A nanobody against a DUF4890 domain-containing protein

The nanobody covers a helical surface of its target, a DUF4890 domain-containing protein from Flavobacteriaceae. This surface is rich in lysine and arginine, with acidic, polar and hydrophobic side chains among them. All structures and binding effects described here come from prediction, and none has been measured.

Target sequence: MKKLIFVIIICLSTTIQAQTDKNAQNVADKMTEVMDLSDTQSKKVFEMLSERNKERRELKAKYGSDKEGFKVEAKKVEQQFNKNLRNFVGNEKMKMWAKYRNELKVK

Starting nanobody: QVQLAETGGGLVQPGGARTLSCAASESTSDDYDMGWYRQAPGKPRELVAEIKFYGDTKYGDSLKGRFTISRDNAANTVNLQMNNLAPEDTALYYCNAHSSGFRPPESYWGQGTQVTVSS

Residues are numbered sequentially along each chain, not by an antibody scheme. Each trial makes replacements in the binder and is compared with the parent, the best design so far.

Trial 1 combines Asp30→Glu in CDR1 with Ser100→Gly in CDR3, and is predicted to diminish binding. In the parent, Asp30 forms a salt bridge with target Lys60 and a backbone hydrogen bond with target Arg56, while Ser100 only grazes the surface. The variant cannot be placed reliably on the target, so its contacts offer no explanation.

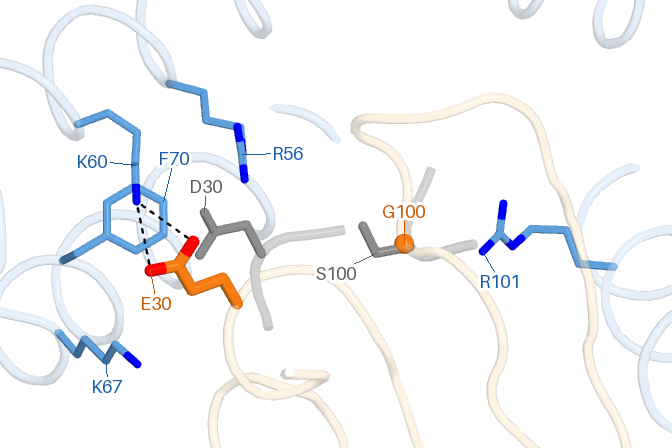
Asp30→Glu and Ser100→Gly near target Arg56, Lys60 and Arg101, with old side chains in gray, new ones in orange and target residues in blue. The close-ups each come from a single predicted structure, whose polar contacts are dashed; a bond that most other predictions lack is treated as absent in the text.

Trial 2 makes Glu106→Trp and Ser107→Trp in CDR3, and the predicted effect is negative. Glu106 hardly reaches target Leu104, but Ser107 rests against that residue and hydrogen bonds to its backbone. Two bulky rings may be hard to fit here, although the variant's position is too uncertain to tell.

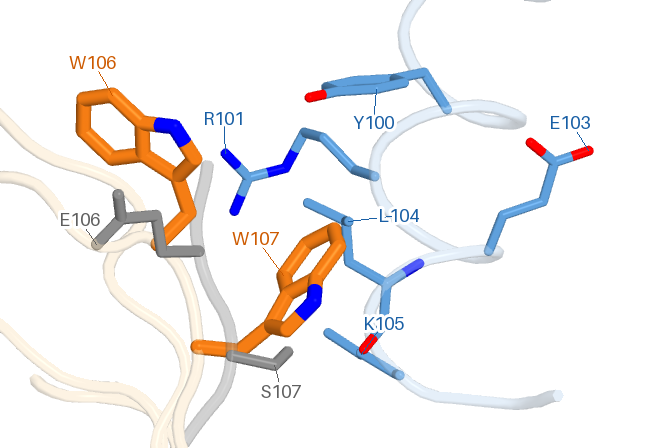
Glu106→Trp and Ser107→Trp, laid onto the parent's pose, near target Tyr100, Leu104 and Lys105.

In trial 3, Gly55→Asp in CDR2 is predicted to boost binding. The glycine has no lasting contact, whereas the aspartate lies against target Lys71 and forms a salt bridge with it. This charge pair probably outweighs the repulsion from nearby target Glu68. Binder Tyr37, in the framework, also gains contact with target Val106. Asp55 is carried forward.

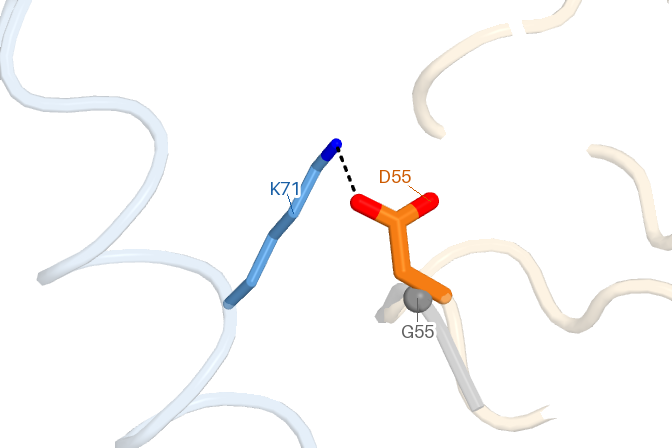
Gly55→Asp beside target Lys71.

Trial 4 pairs Tyr54→Phe in CDR2 with Arg103→Leu in CDR3, for a negative predicted effect. Either ring at position 54 lies against target Lys71 and Lys75, and either residue at 103 merely brushes target Val27. The binder gives up a hydroxyl and a positive charge, but the unchanged contacts do not explain the result.

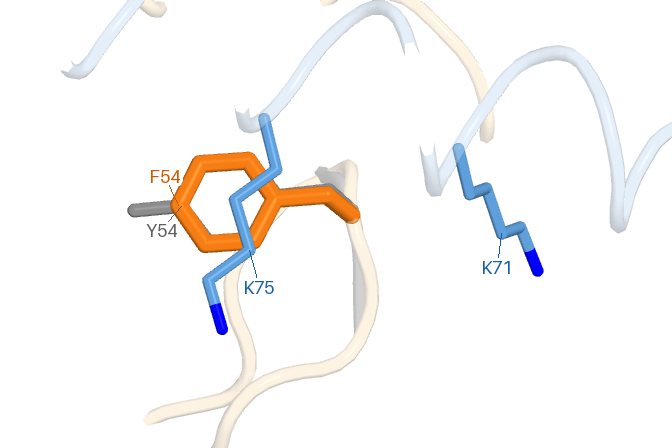
Tyr54→Phe with target Lys71 and Lys75.

Tyr54→Asp and Pro104→Ile, in trial 5, are predicted to diminish binding. The aspartate keeps contact with target Lys75 but loses Lys71, and forms a salt bridge with neither. The isoleucine meets target Asn26 and Val27 as the proline does, while backbone hydrogen bonds shift elsewhere in CDR3. Losing either the aromatic surface or the proline's rigidity could be responsible.

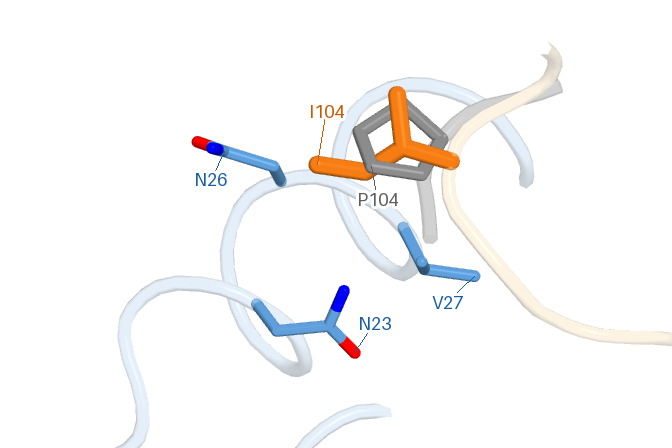
Pro104→Ile near target Asn23, Asn26 and Val27.

For trial 6, Asp31→Asn in CDR1 with Tyr54→Phe, the predicted effect is negative. The salt bridge from Asp31 to target Arg56 becomes a hydrogen bond, and binder Phe102 loses its contact with that arginine. Phe54 retains target Lys71 and Lys75 and adds Glu78. Removing a charge beside a basic patch is a plausible cost, though the ring's missing hydroxyl may also matter.

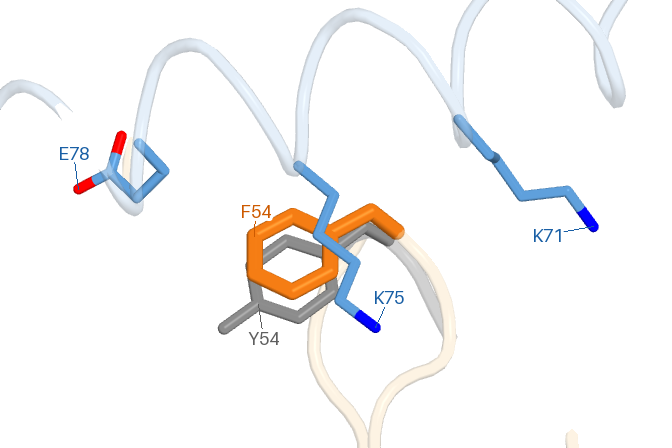
Tyr54→Phe with target Lys71, Lys75 and Glu78.

Trial 7 makes Asp30→Gln alone, which is predicted to diminish binding. The glutamine preserves the backbone hydrogen bond to target Arg56 and the contact with Lys60, and also reaches target Phe70. Because the added contact brings no net benefit, the aspartate's negative charge probably counts for more on this basic surface.

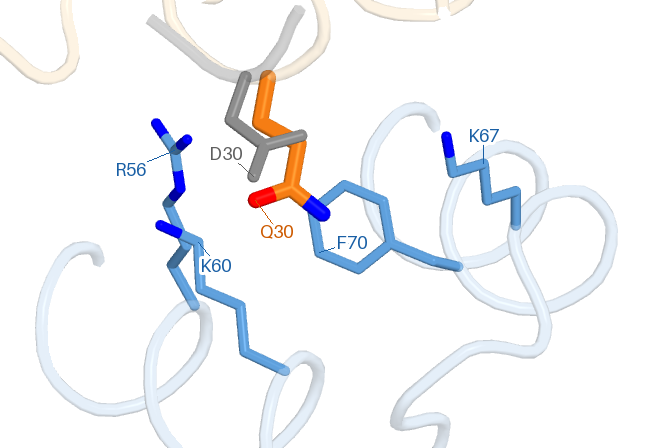
Asp30→Gln among target Arg56, Lys60, Lys67 and Phe70.

Trial 8 introduces His98→Phe and Ser100→Ala in CDR3, and the predicted effect is positive. His98 hydrogen bonds to target Arg101 and leans on Leu104 and Lys105; the phenylalanine gives up that bond and packs against all three. A nonpolar ring may suit the leucine and the long carbon stems of the two basic residues. Ala100 has no stable contact, and binder Gly101 loses its backbone hydrogen bond to target Arg52. The two contributions cannot be separated, and both replacements join the parent.

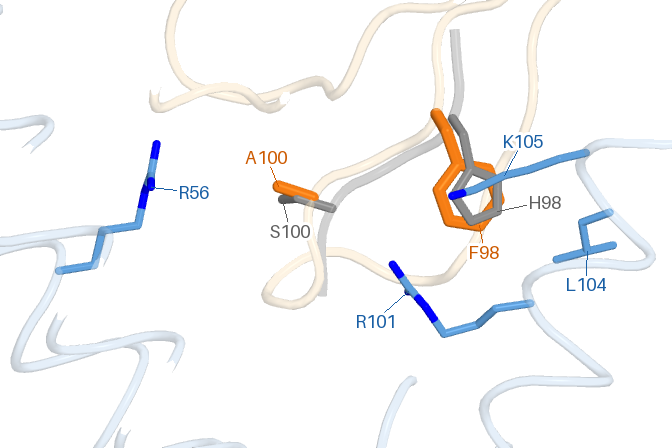
His98→Phe and Ser100→Ala near target Arg56, Arg101, Leu104 and Lys105.

In trial 9, Ser107→Asp is predicted to diminish binding sharply. The serine's hydrogen bond to the backbone of target Leu104 disappears, leaving only a glancing contact. Binder Pro105 also loses target Trp97, and binder Tyr54 loses target Lys71. A small hydroxyl can donate a hydrogen bond where a carboxylate cannot, which may be what secures this end of CDR3.

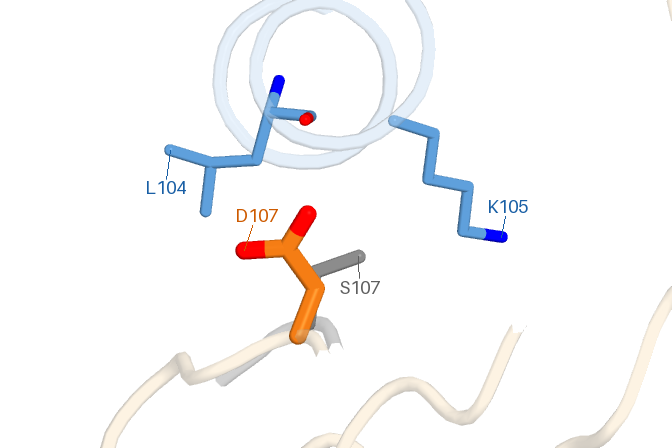
Ser107→Asp beside target Leu104 and Lys105.

Trial 10, Phe53→Leu with Asp56→Glu in CDR2, has a strongly negative predicted effect. Phe53 nestles among target Arg56, Phe70, Ala74 and Glu78, whereas the leucine only skims Arg56. Glu56 has the same charge as the aspartate but fails to keep its salt bridge to target Lys75. Both losses suggest that side-chain shape matters here, though their shares are unknown.

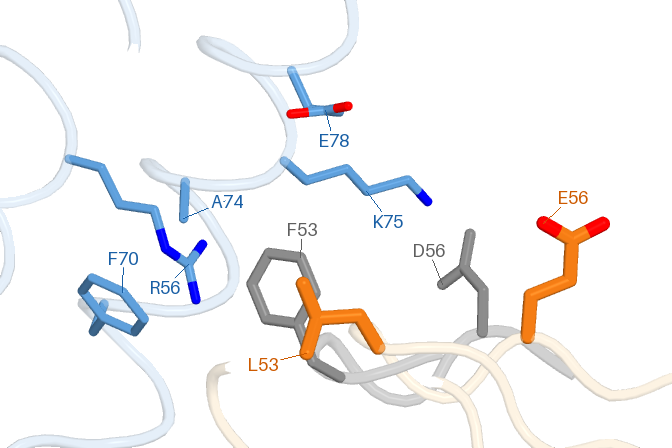
Phe53→Leu and Asp56→Glu with target Arg56, Phe70, Ala74, Lys75 and Glu78.

Phe98→His and Gly101→Ala make up trial 11 and are predicted to diminish binding greatly. The histidine trades packing against target Arg101 for its earlier hydrogen bond, and Ala101 makes a backbone hydrogen bond to target Arg52. Binder Phe53 loses contact with target Arg56. The result fits a preference for phenylalanine at 98, but a methyl group at 101 could also strain the loop.

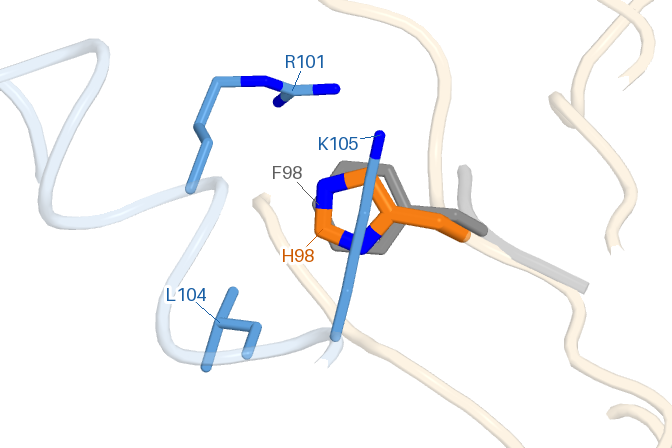
Phe98→His against target Arg101, Leu104 and Lys105.

Trial 12 combines Tyr54→Trp with Asp55→Glu, and the predicted effect is about neutral. The tryptophan keeps target Lys71 and Lys75 and extends to Glu78. The glutamate still touches Lys71 but lacks the salt bridge. Broader ring contact may offset the lost charge pair, and the parent stays as it is.

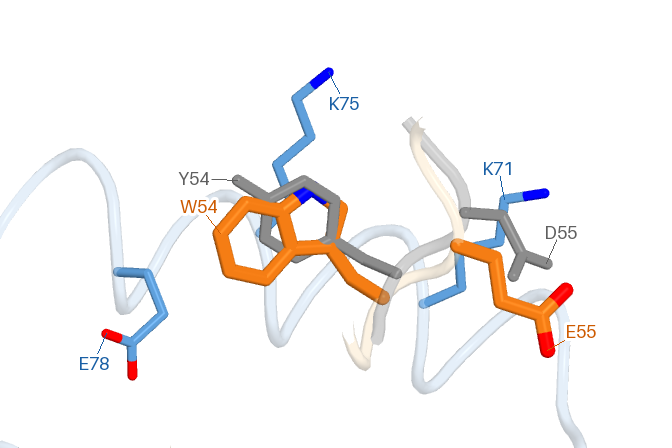
Tyr54→Trp and Asp55→Glu near target Lys71, Lys75 and Glu78.

With Tyr54→Thr and Pro104→Ala, trial 13 is predicted to diminish binding substantially. The threonine reaches target Lys75 but not Lys71, and the alanine only brushes target Val27, on which the proline rests. Binder Phe53 also loses target Ala74, and framework Trp109 loses target Lys105. Smaller side chains in two separate loops probably loosen the fit.

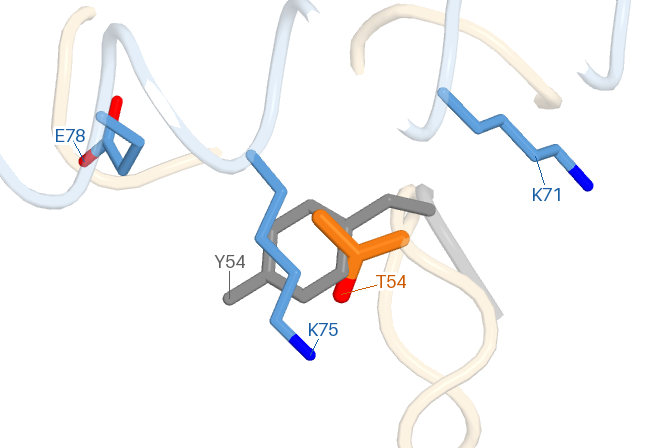
Tyr54→Thr with target Lys71, Lys75 and Glu78.

In trial 14, Tyr32→Pro in CDR1 and Phe102→Tyr in CDR3 are together predicted to boost binding. Tyr102 preserves the ring's contacts with target Asn53 and Arg56 and adds a hydrogen bond to Arg56. Position 32 has no lasting contact before or after, though proline may reshape its loop. Binder Gly101 regains its backbone hydrogen bond to target Arg52, while binder Asp30 loses its bond to Arg56 and a salt bridge to target Lys67. The new hydroxyl is a plausible contributor, but neither replacement is tested alone. Both are carried forward.

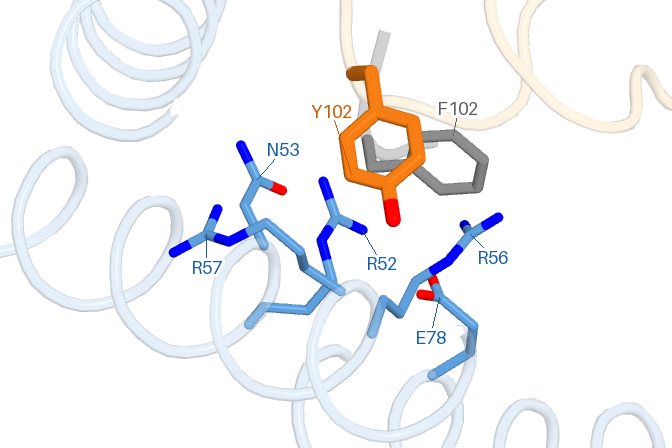
Phe102→Tyr among target Arg52, Asn53, Arg56 and Arg57.

Trial 15, Asp56→Gln with Ala100→His, is predicted to leave binding about the same. The glutamine loses the salt bridge to target Lys75, and position 100 remains at the fringe of the interface. That salt bridge may be dispensable, unless the histidine compensates in a way the contacts do not show. Neither replacement is kept.

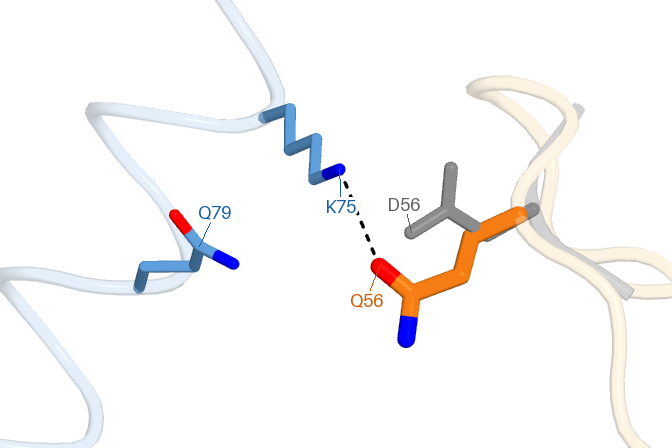
Asp56→Gln near target Lys75 and Gln79.

For Phe53→Asp and Asp56→Glu, in trial 16, the predicted effect is strongly negative. Asp53 leaves the patch formed by target Arg56, Phe70, Ala74 and Glu78, and Glu56 again fails to hold target Lys75. Since trial 15 tolerates losing that salt bridge, the missing ring is the likelier cause, although a cost specific to glutamate is not excluded.

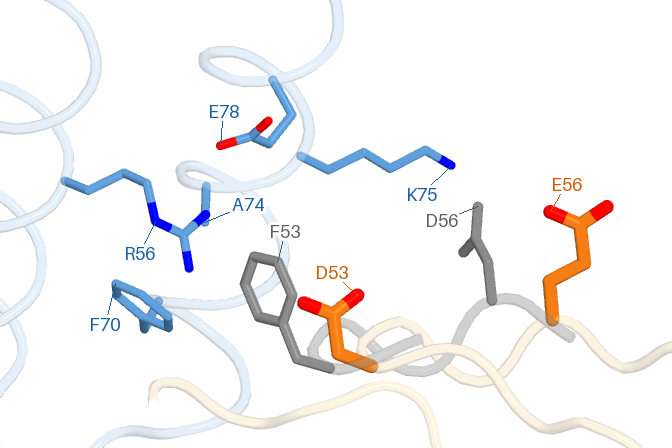
Phe53→Asp and Asp56→Glu with target Arg56, Phe70, Ala74, Lys75 and Glu78.

Trial 17 makes Tyr54→Gln and Arg103→Ser, and is predicted to diminish binding markedly. The tyrosine spans target Lys71, Lys75 and Glu78, while the glutamine scarcely reaches Lys75. Neighboring binder Phe53 also loses target Arg56. Position 103 is peripheral in both designs, so the contacts point toward the lost ring without ruling out a role for the arginine.

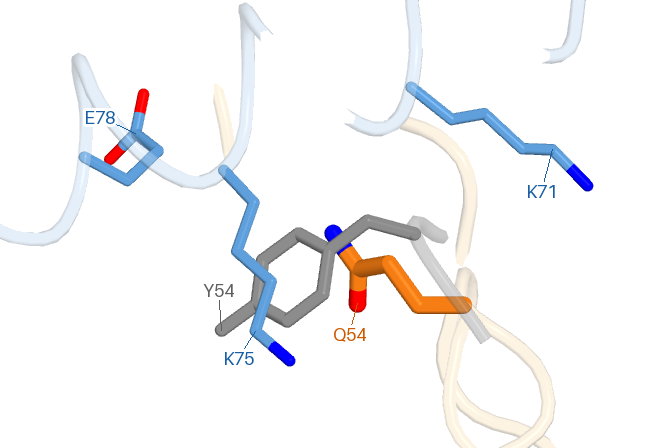
Tyr54→Gln with target Lys71, Lys75 and Glu78.

The best design overall comes from trial 14 and carries Tyr32→Pro, Gly55→Asp, His98→Phe, Ser100→Ala and Phe102→Tyr. Together these are predicted to boost binding greatly over the start, and the interface is modelled with confidence.

Final nanobody: QVQLAETGGGLVQPGGARTLSCAASESTSDDPDMGWYRQAPGKPRELVAEIKFYDDTKYGDSLKGRFTISRDNAANTVNLQMNNLAPEDTALYYCNAFSAGYRPPESYWGQGTQVTVSS

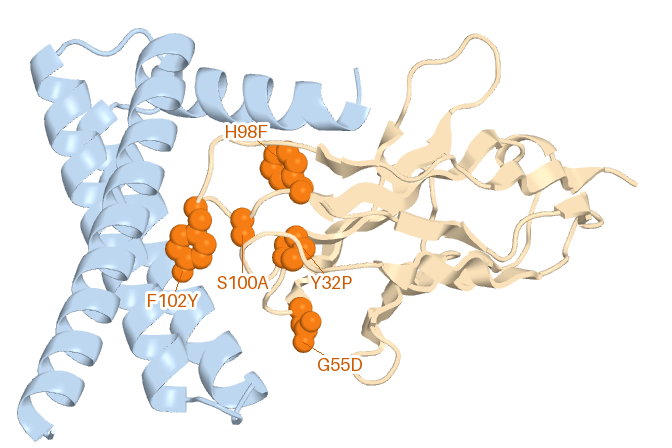
The whole final complex, with the target in pale blue, the binder in pale orange and side chains that differ from the start as orange spheres.

Against this target, the predictions favor aromatic rings laid along the helices, with acidic residues beside the basic ones. Single replacements give the clearest evidence: aspartate at binder position 55 next to target Lys71, aspartate over glutamine at 30 near target Lys60, and serine over aspartate at 107 by the backbone of target Leu104. Paired replacements suggest phenylalanine at binder positions 53 and 98, tyrosine at 102, and tyrosine or perhaps tryptophan at 54, and give weaker support to Pro104. Binder Tyr37, Glu50 and Trp109 surround target Lys105, and binder Pro105 rests on target Trp97, Tyr100 and Arg101, but these positions are never varied.

The predictions disfavor designs that remove the rings at binder positions 53 or 54, neutralize the aspartates at 30 or 31, or put bulk or negative charge at 107. Although the surface is basic, an added acid appears to help where it forms a salt bridge without displacing a ring or a hydrogen bond.